The target is a MaoC-like domain-containing protein from Bacteroidota.

Target sequence: MNTIQRPKIDDVFTFDFTFTEEEIQLYAKISGDCNPIHVSESYSKDTIFGRCIVHGYYSISIFSKVYGTLLYPEEHILISQNAKYLKPIFTGIEYTSIFTVKEIHPDKNRVLYKNEIFQKETGELKVTGEALLMNRKHYSW

Starting nanobody, numbered sequentially along the chain: QVQLVESGGGLVQAGGSLRLSCAASGSYSSTDRMGWYRQAPGKQRELVAAILGKSYLIYADSVKGRFTLSRDNAKNTVYLQMNSLKPEDTAVYYCNVQNEEDYWGQGTQVTVSS

All structures and effects on binding described here are computational predictions, not experimental measurements.

## Design 1: positions 31 and 54

The double replacement T31->G/K54->P makes the nanobody more likely to bind, by the model. In CDR1, glycine gives up threonine's hydrogen bond to target K114. In CDR2, proline trades lysine's salt bridge with target D10 for packing against target V12 and T100. A compact, nonpolar ring plausibly suits that strand surface, but neither replacement can be credited alone. Both are carried forward.

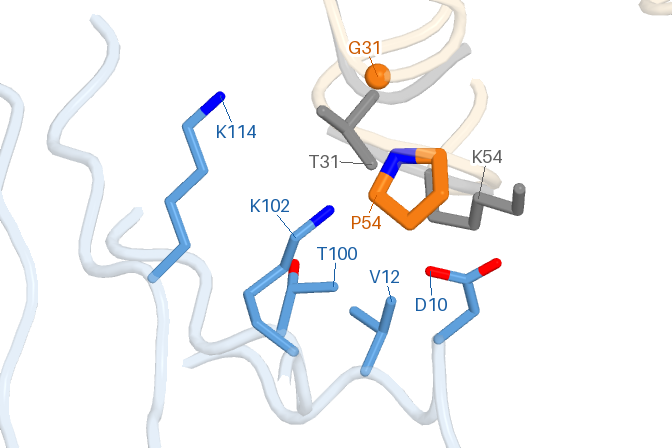
T31->G/K54->P near target D10, V12, T100 and K114, with old side chains gray, new ones orange and target residues blue. Dashes in these pictures mark polar contacts in a single prediction; the description keeps to bonds found in a majority of the models.

## Design 2: position 100

E100->I, in CDR3, is disfavored by the calculation relative to the best design so far. Isoleucine still lies against target K84 and also reaches target L86, but it cannot form glutamate's salt bridge with K84. The charge pair seems worth more than the added hydrophobic contact, so glutamate stays.

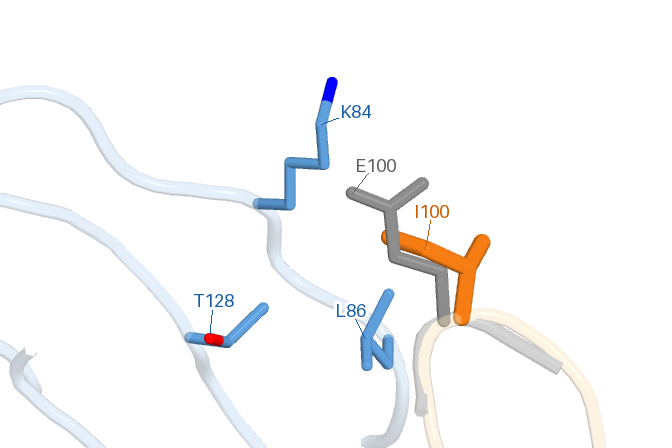
E100->I beside target K84, L86 and T128.

## Design 3: position 52

With L52->V in CDR2, the model finds binding less likely. Leucine spans target I98, F118 and G123, whereas the shorter, beta-branched valine keeps I98 and F118 but misses G123. Binder P54 picks up a contact with target D10, which apparently does not compensate, and leucine is retained.

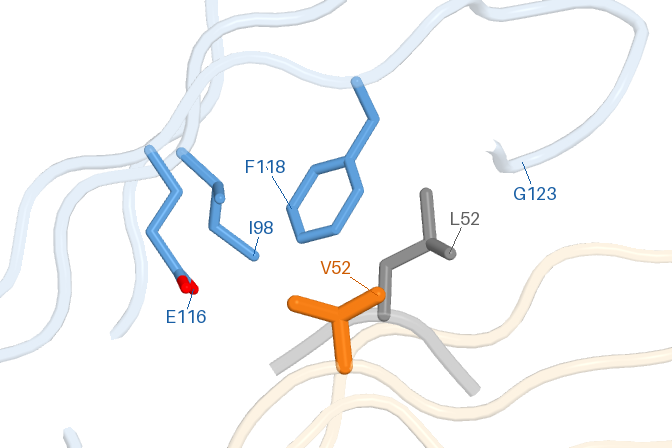
L52->V with target I98, F118 and G123.

## Design 4: position 56

The calculation strongly disfavors Y56->W. This CDR2 tyrosine rests across the target strand residues T14, T96 and I98. With tryptophan the model cannot place the nanobody reliably, so there are no new contacts to interpret. The larger ring system may simply not fit.

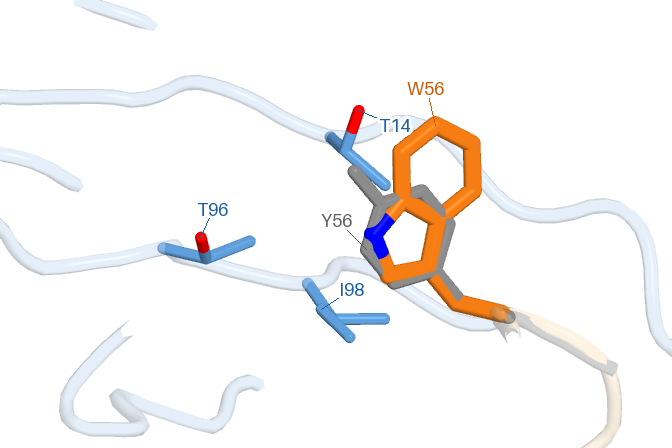
Y56->W near target T14, T96 and I98.

## Design 5: position 56

Y56->R is less likely to bind, by the model, than the best design so far. Arginine hydrogen-bonds to target T96 and stays against I98, but leaves T14. A flexible, charged chain probably covers this surface less well than a ring, even with a hydrogen bond added.

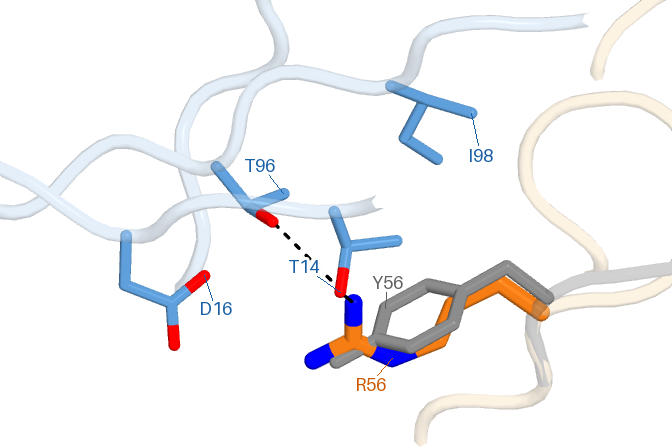
Y56->R with target T14, D16, T96 and I98.

## Design 6: positions 52 and 54

Combining L52->I/P54->K makes predicted binding much less likely. Leucine had covered target I98, F118 and G123, and proline target V12 and T100, but the variant yields no trustworthy complex. Although lysine is the starting residue at 54, its effect cannot be separated from isoleucine's. Neither is kept.

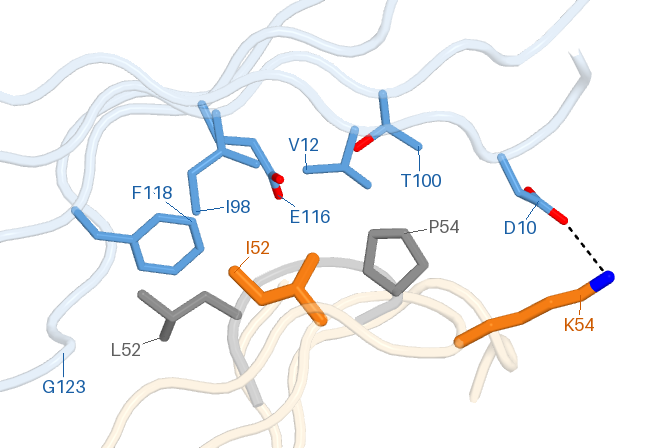
L52->I/P54->K near target D10, V12, I98, T100, F118 and G123.

## Design 7: position 56

Y56->H leaves the computed likelihood of binding about the same. Histidine holds on to target T14 and I98 while letting go of T96. This suggests that a modest, flat aromatic ring over T14 and I98 supplies most of what tyrosine offers. With no clear gain, tyrosine remains.

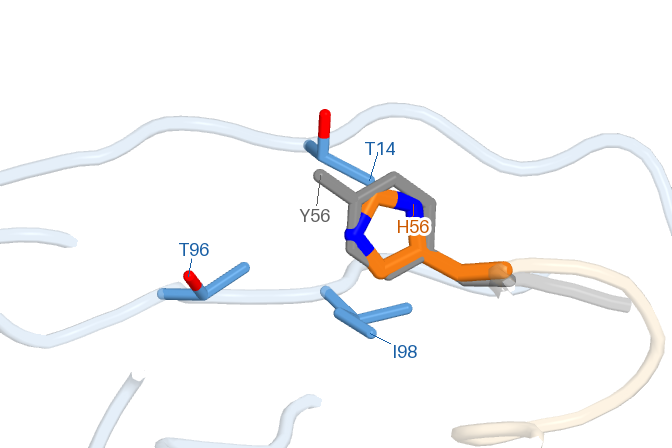
Y56->H beside target T14, T96 and I98.

## Design 8: positions 32 and 55

The pair D32->N/S55->K is disfavored by the calculation. In CDR1, aspartate only grazes target K114, and neutral asparagine has no stable partner. In CDR2, lysine leans on target V12, which serine merely brushed. Meanwhile binder P54 gains target D10 and binder Y56 loses target T96. Removing a negative charge near K114 could matter, but these mixed changes single out no cause, and both replacements are dropped.

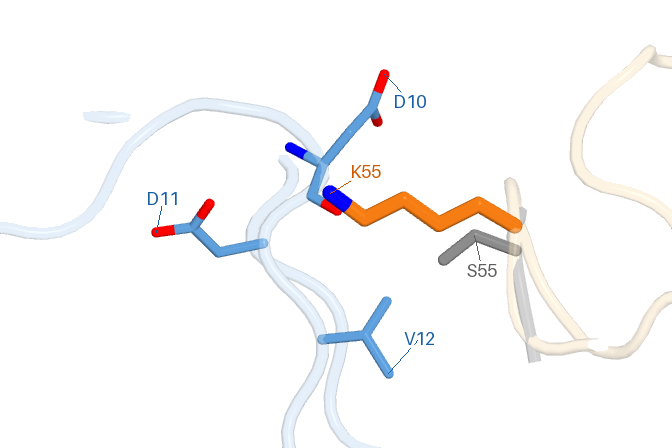
S55->K near target D10, D11 and V12.

## Design 9: position 56

By the model, Y56->D is far less likely to bind. Of tyrosine's target partners, aspartate keeps only I98, losing T14 and T96. It probably suffers both from covering less surface and from holding a carboxylate, which prefers water, against a hydrophobic side chain.

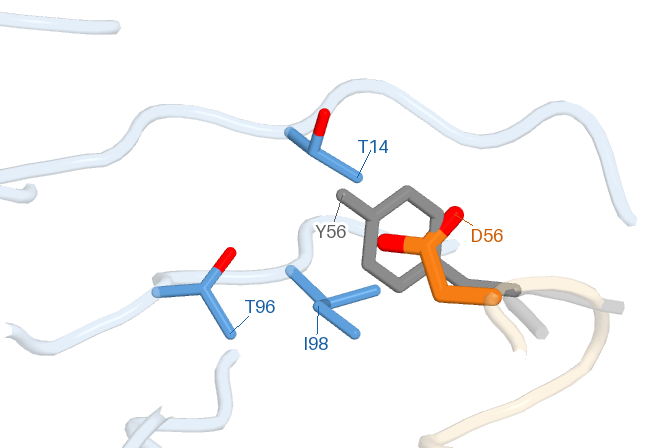
Y56->D with target T14, T96 and I98.

## Design 10: position 102

The calculation is essentially indifferent to D102->E in CDR3. Both acids form a salt bridge with target K87, though the longer glutamate also comes close to the like-charged target E124. The bridge appears to tolerate either length, and aspartate is kept.

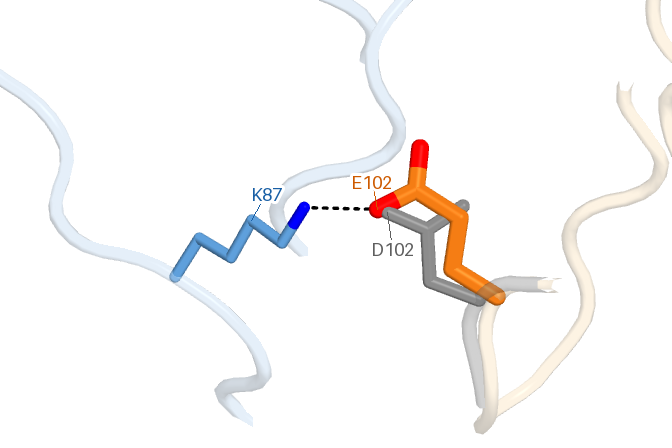
D102->E beside target K87.

## Design 11: positions 56 and 58

Y56->L/I58->F, both in CDR2, is heavily disfavored by the calculation. It removes the aromatic ring from target T14, T96 and I98, and adds bulk where isoleucine only skimmed target K120 and G123. No dependable binding geometry emerges, so either replacement, or both, could be responsible.

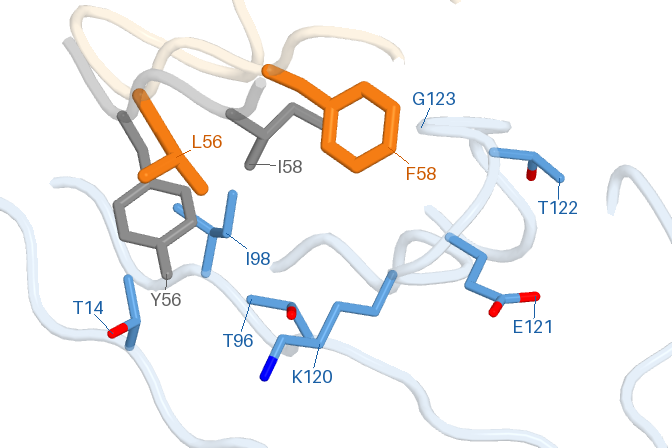
Y56->L/I58->F near target T14, T96, I98, K120 and G123.

## Design 12: positions 98 and 100

With Q98->R/E100->R in CDR3, binding becomes much less likely in the model. Glutamine had lain against target L125 and hydrogen-bonded to its backbone, while glutamate paired with target K84. The variant's placement is too uncertain to read contacts from. Repulsion from target K84 and K87 is a reasonable guess, but neither arginine is tested alone, and both are set aside.

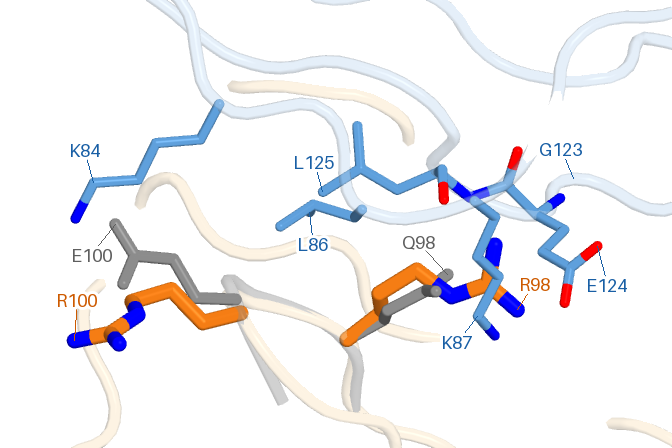
Q98->R/E100->R laid onto the earlier design's pose, with target K84, K87 and L125.

## Design 13: position 101

The calculation favors E101->G, which joins the best design so far. Neither glutamate nor glycine at this CDR3 position makes lasting contact with the target. Elsewhere, binder D32 now forms a salt bridge with target K114, and binder P54 reaches target D10. The benefit looks indirect: glycine's backbone freedom, or the loss of a charge, may let the nanobody settle differently.

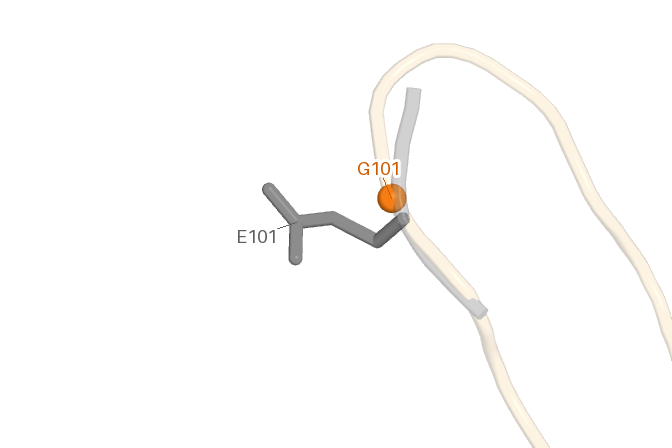
E101->G, with no target residue close enough to be drawn.

## Design 14: position 56

Y56->N lowers the modelled likelihood of binding. Asparagine touches target I98 but neither T14 nor T96, and binder P54 slips off target D10. The penalty is milder than with aspartate in the earlier background, consistent with the missing ring costing something and a negative charge costing more. Tyrosine stays.

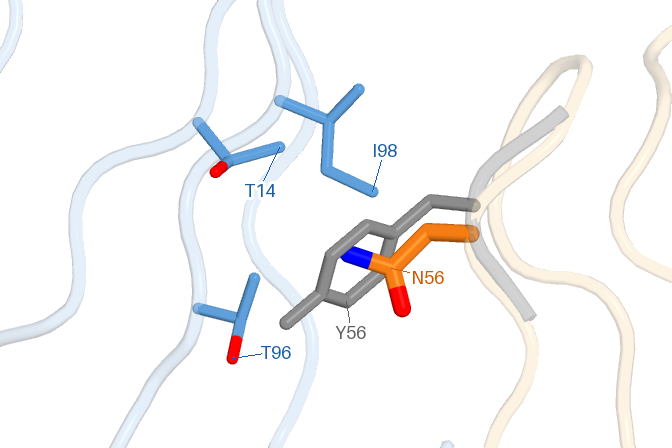
Y56->N near target T14, T96 and I98.

## Design 15: position 54

P54->E is strongly disfavored by the calculation. Proline sits against target D10, V12 and T100, while glutamate abandons V12 and T100 and puts its carboxylate next to that of D10. Lost packing and charge repulsion together are the likely explanation, and proline is retained.

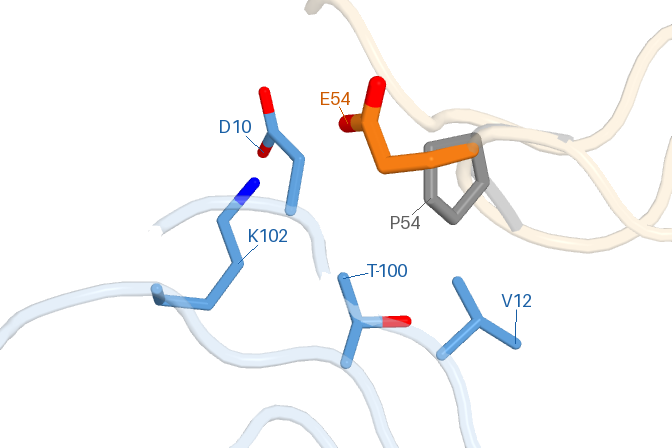
P54->E with target D10, V12 and T100.

## Design 16: position 33

R33->S in CDR1 is more likely to bind, by the model, and is carried forward. Serine still touches target F118 but lacks arginine's hydrogen bond to the backbone of target G123. Binder Q98 now bonds to that backbone instead, while binder P54 loses target D10. The smaller side chain may give glutamine room to take over the interaction.

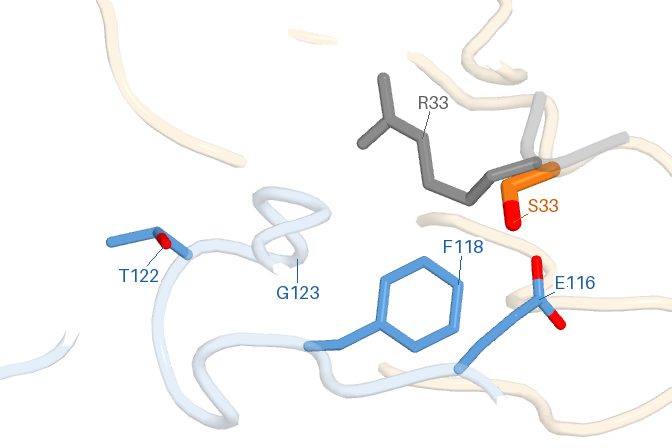
R33->S beside target F118, T122 and G123.

## Design 17: position 98

Predicted binding becomes far less likely with Q98->W. Glutamine hydrogen-bonds to the backbone of target G123 and L125 and lies along E124 and L125. Tryptophan covers G123 through L125 and keeps the G123 bond, but loses the one to L125; binder Y37 also gains packing against target T122. The extra contact seems a poor substitute for an amide that can both donate and accept hydrogen bonds, so glutamine stays.

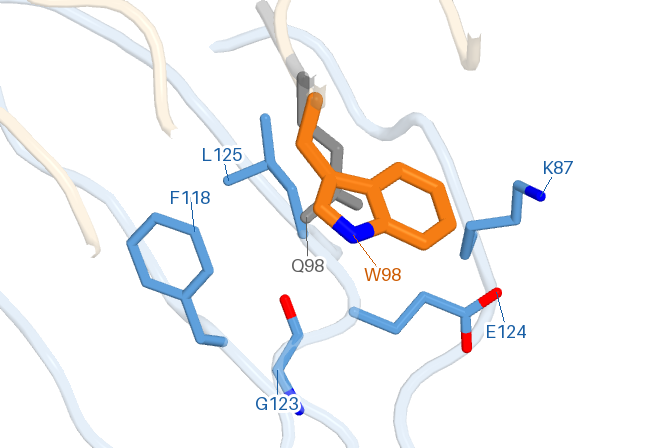
Q98->W with target F118, G123, E124 and L125.

## Design 18: position 52

L52->I is disfavored by the calculation and is not adopted. In the best design so far, leucine contacts target F118 and G123. Isoleucine contacts I98 and F118 instead, and binder P54 regains target D10. Valine also missed G123, suggesting that beta-branched side chains have the wrong shape to reach that loop.

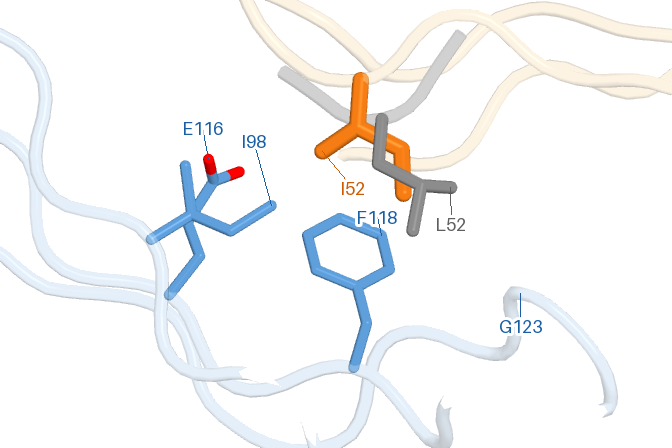
L52->I near target I98, F118 and G123.

## What the predictions favor

The best design overall is design 16, carrying T31->G/R33->S/K54->P/E101->G. It is far more likely to bind than the starting nanobody, by the model, and its interface is predicted with confidence.

Final sequence: QVQLVESGGGLVQAGGSLRLSCAASGSYSSGDSMGWYRQAPGKQRELVAAILGPSYLIYADSVKGRFTLSRDNAKNTVYLQMNSLKPEDTAVYYCNVQNEGDYWGQGTQVTVSS

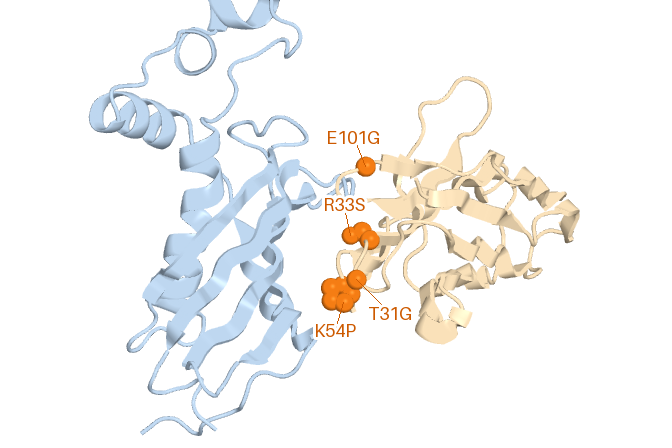
The final complex, with the target pale blue, the binder pale orange and side chains that differ from the start as orange spheres.

Against the target's strands, the predictions favor close-fitting CDR2 side chains: leucine at 52 bridging target F118 and G123, proline at 54 against target V12 and T100, and tyrosine or histidine at 56 over target T14 and I98. Along the target's 122–125 loop, they favor glutamine at binder 98 bonding to the backbone, with a small serine at 33. Framework Y37 and L47 contact target T122, though neither is varied.

The preferred design also meets target lysines with acids: D32 with K114, E100 with K84, and D102, or equally glutamate, with K87. Glycine at binder 101 helps without a direct contact, while the benefit of glycine at 31 is not isolated.

The calculations argue against beta-branching at binder 52, glutamate at 54 beside target D10, an oversized or non-aromatic side chain at 56, tryptophan at 98, and giving up the acid at 100.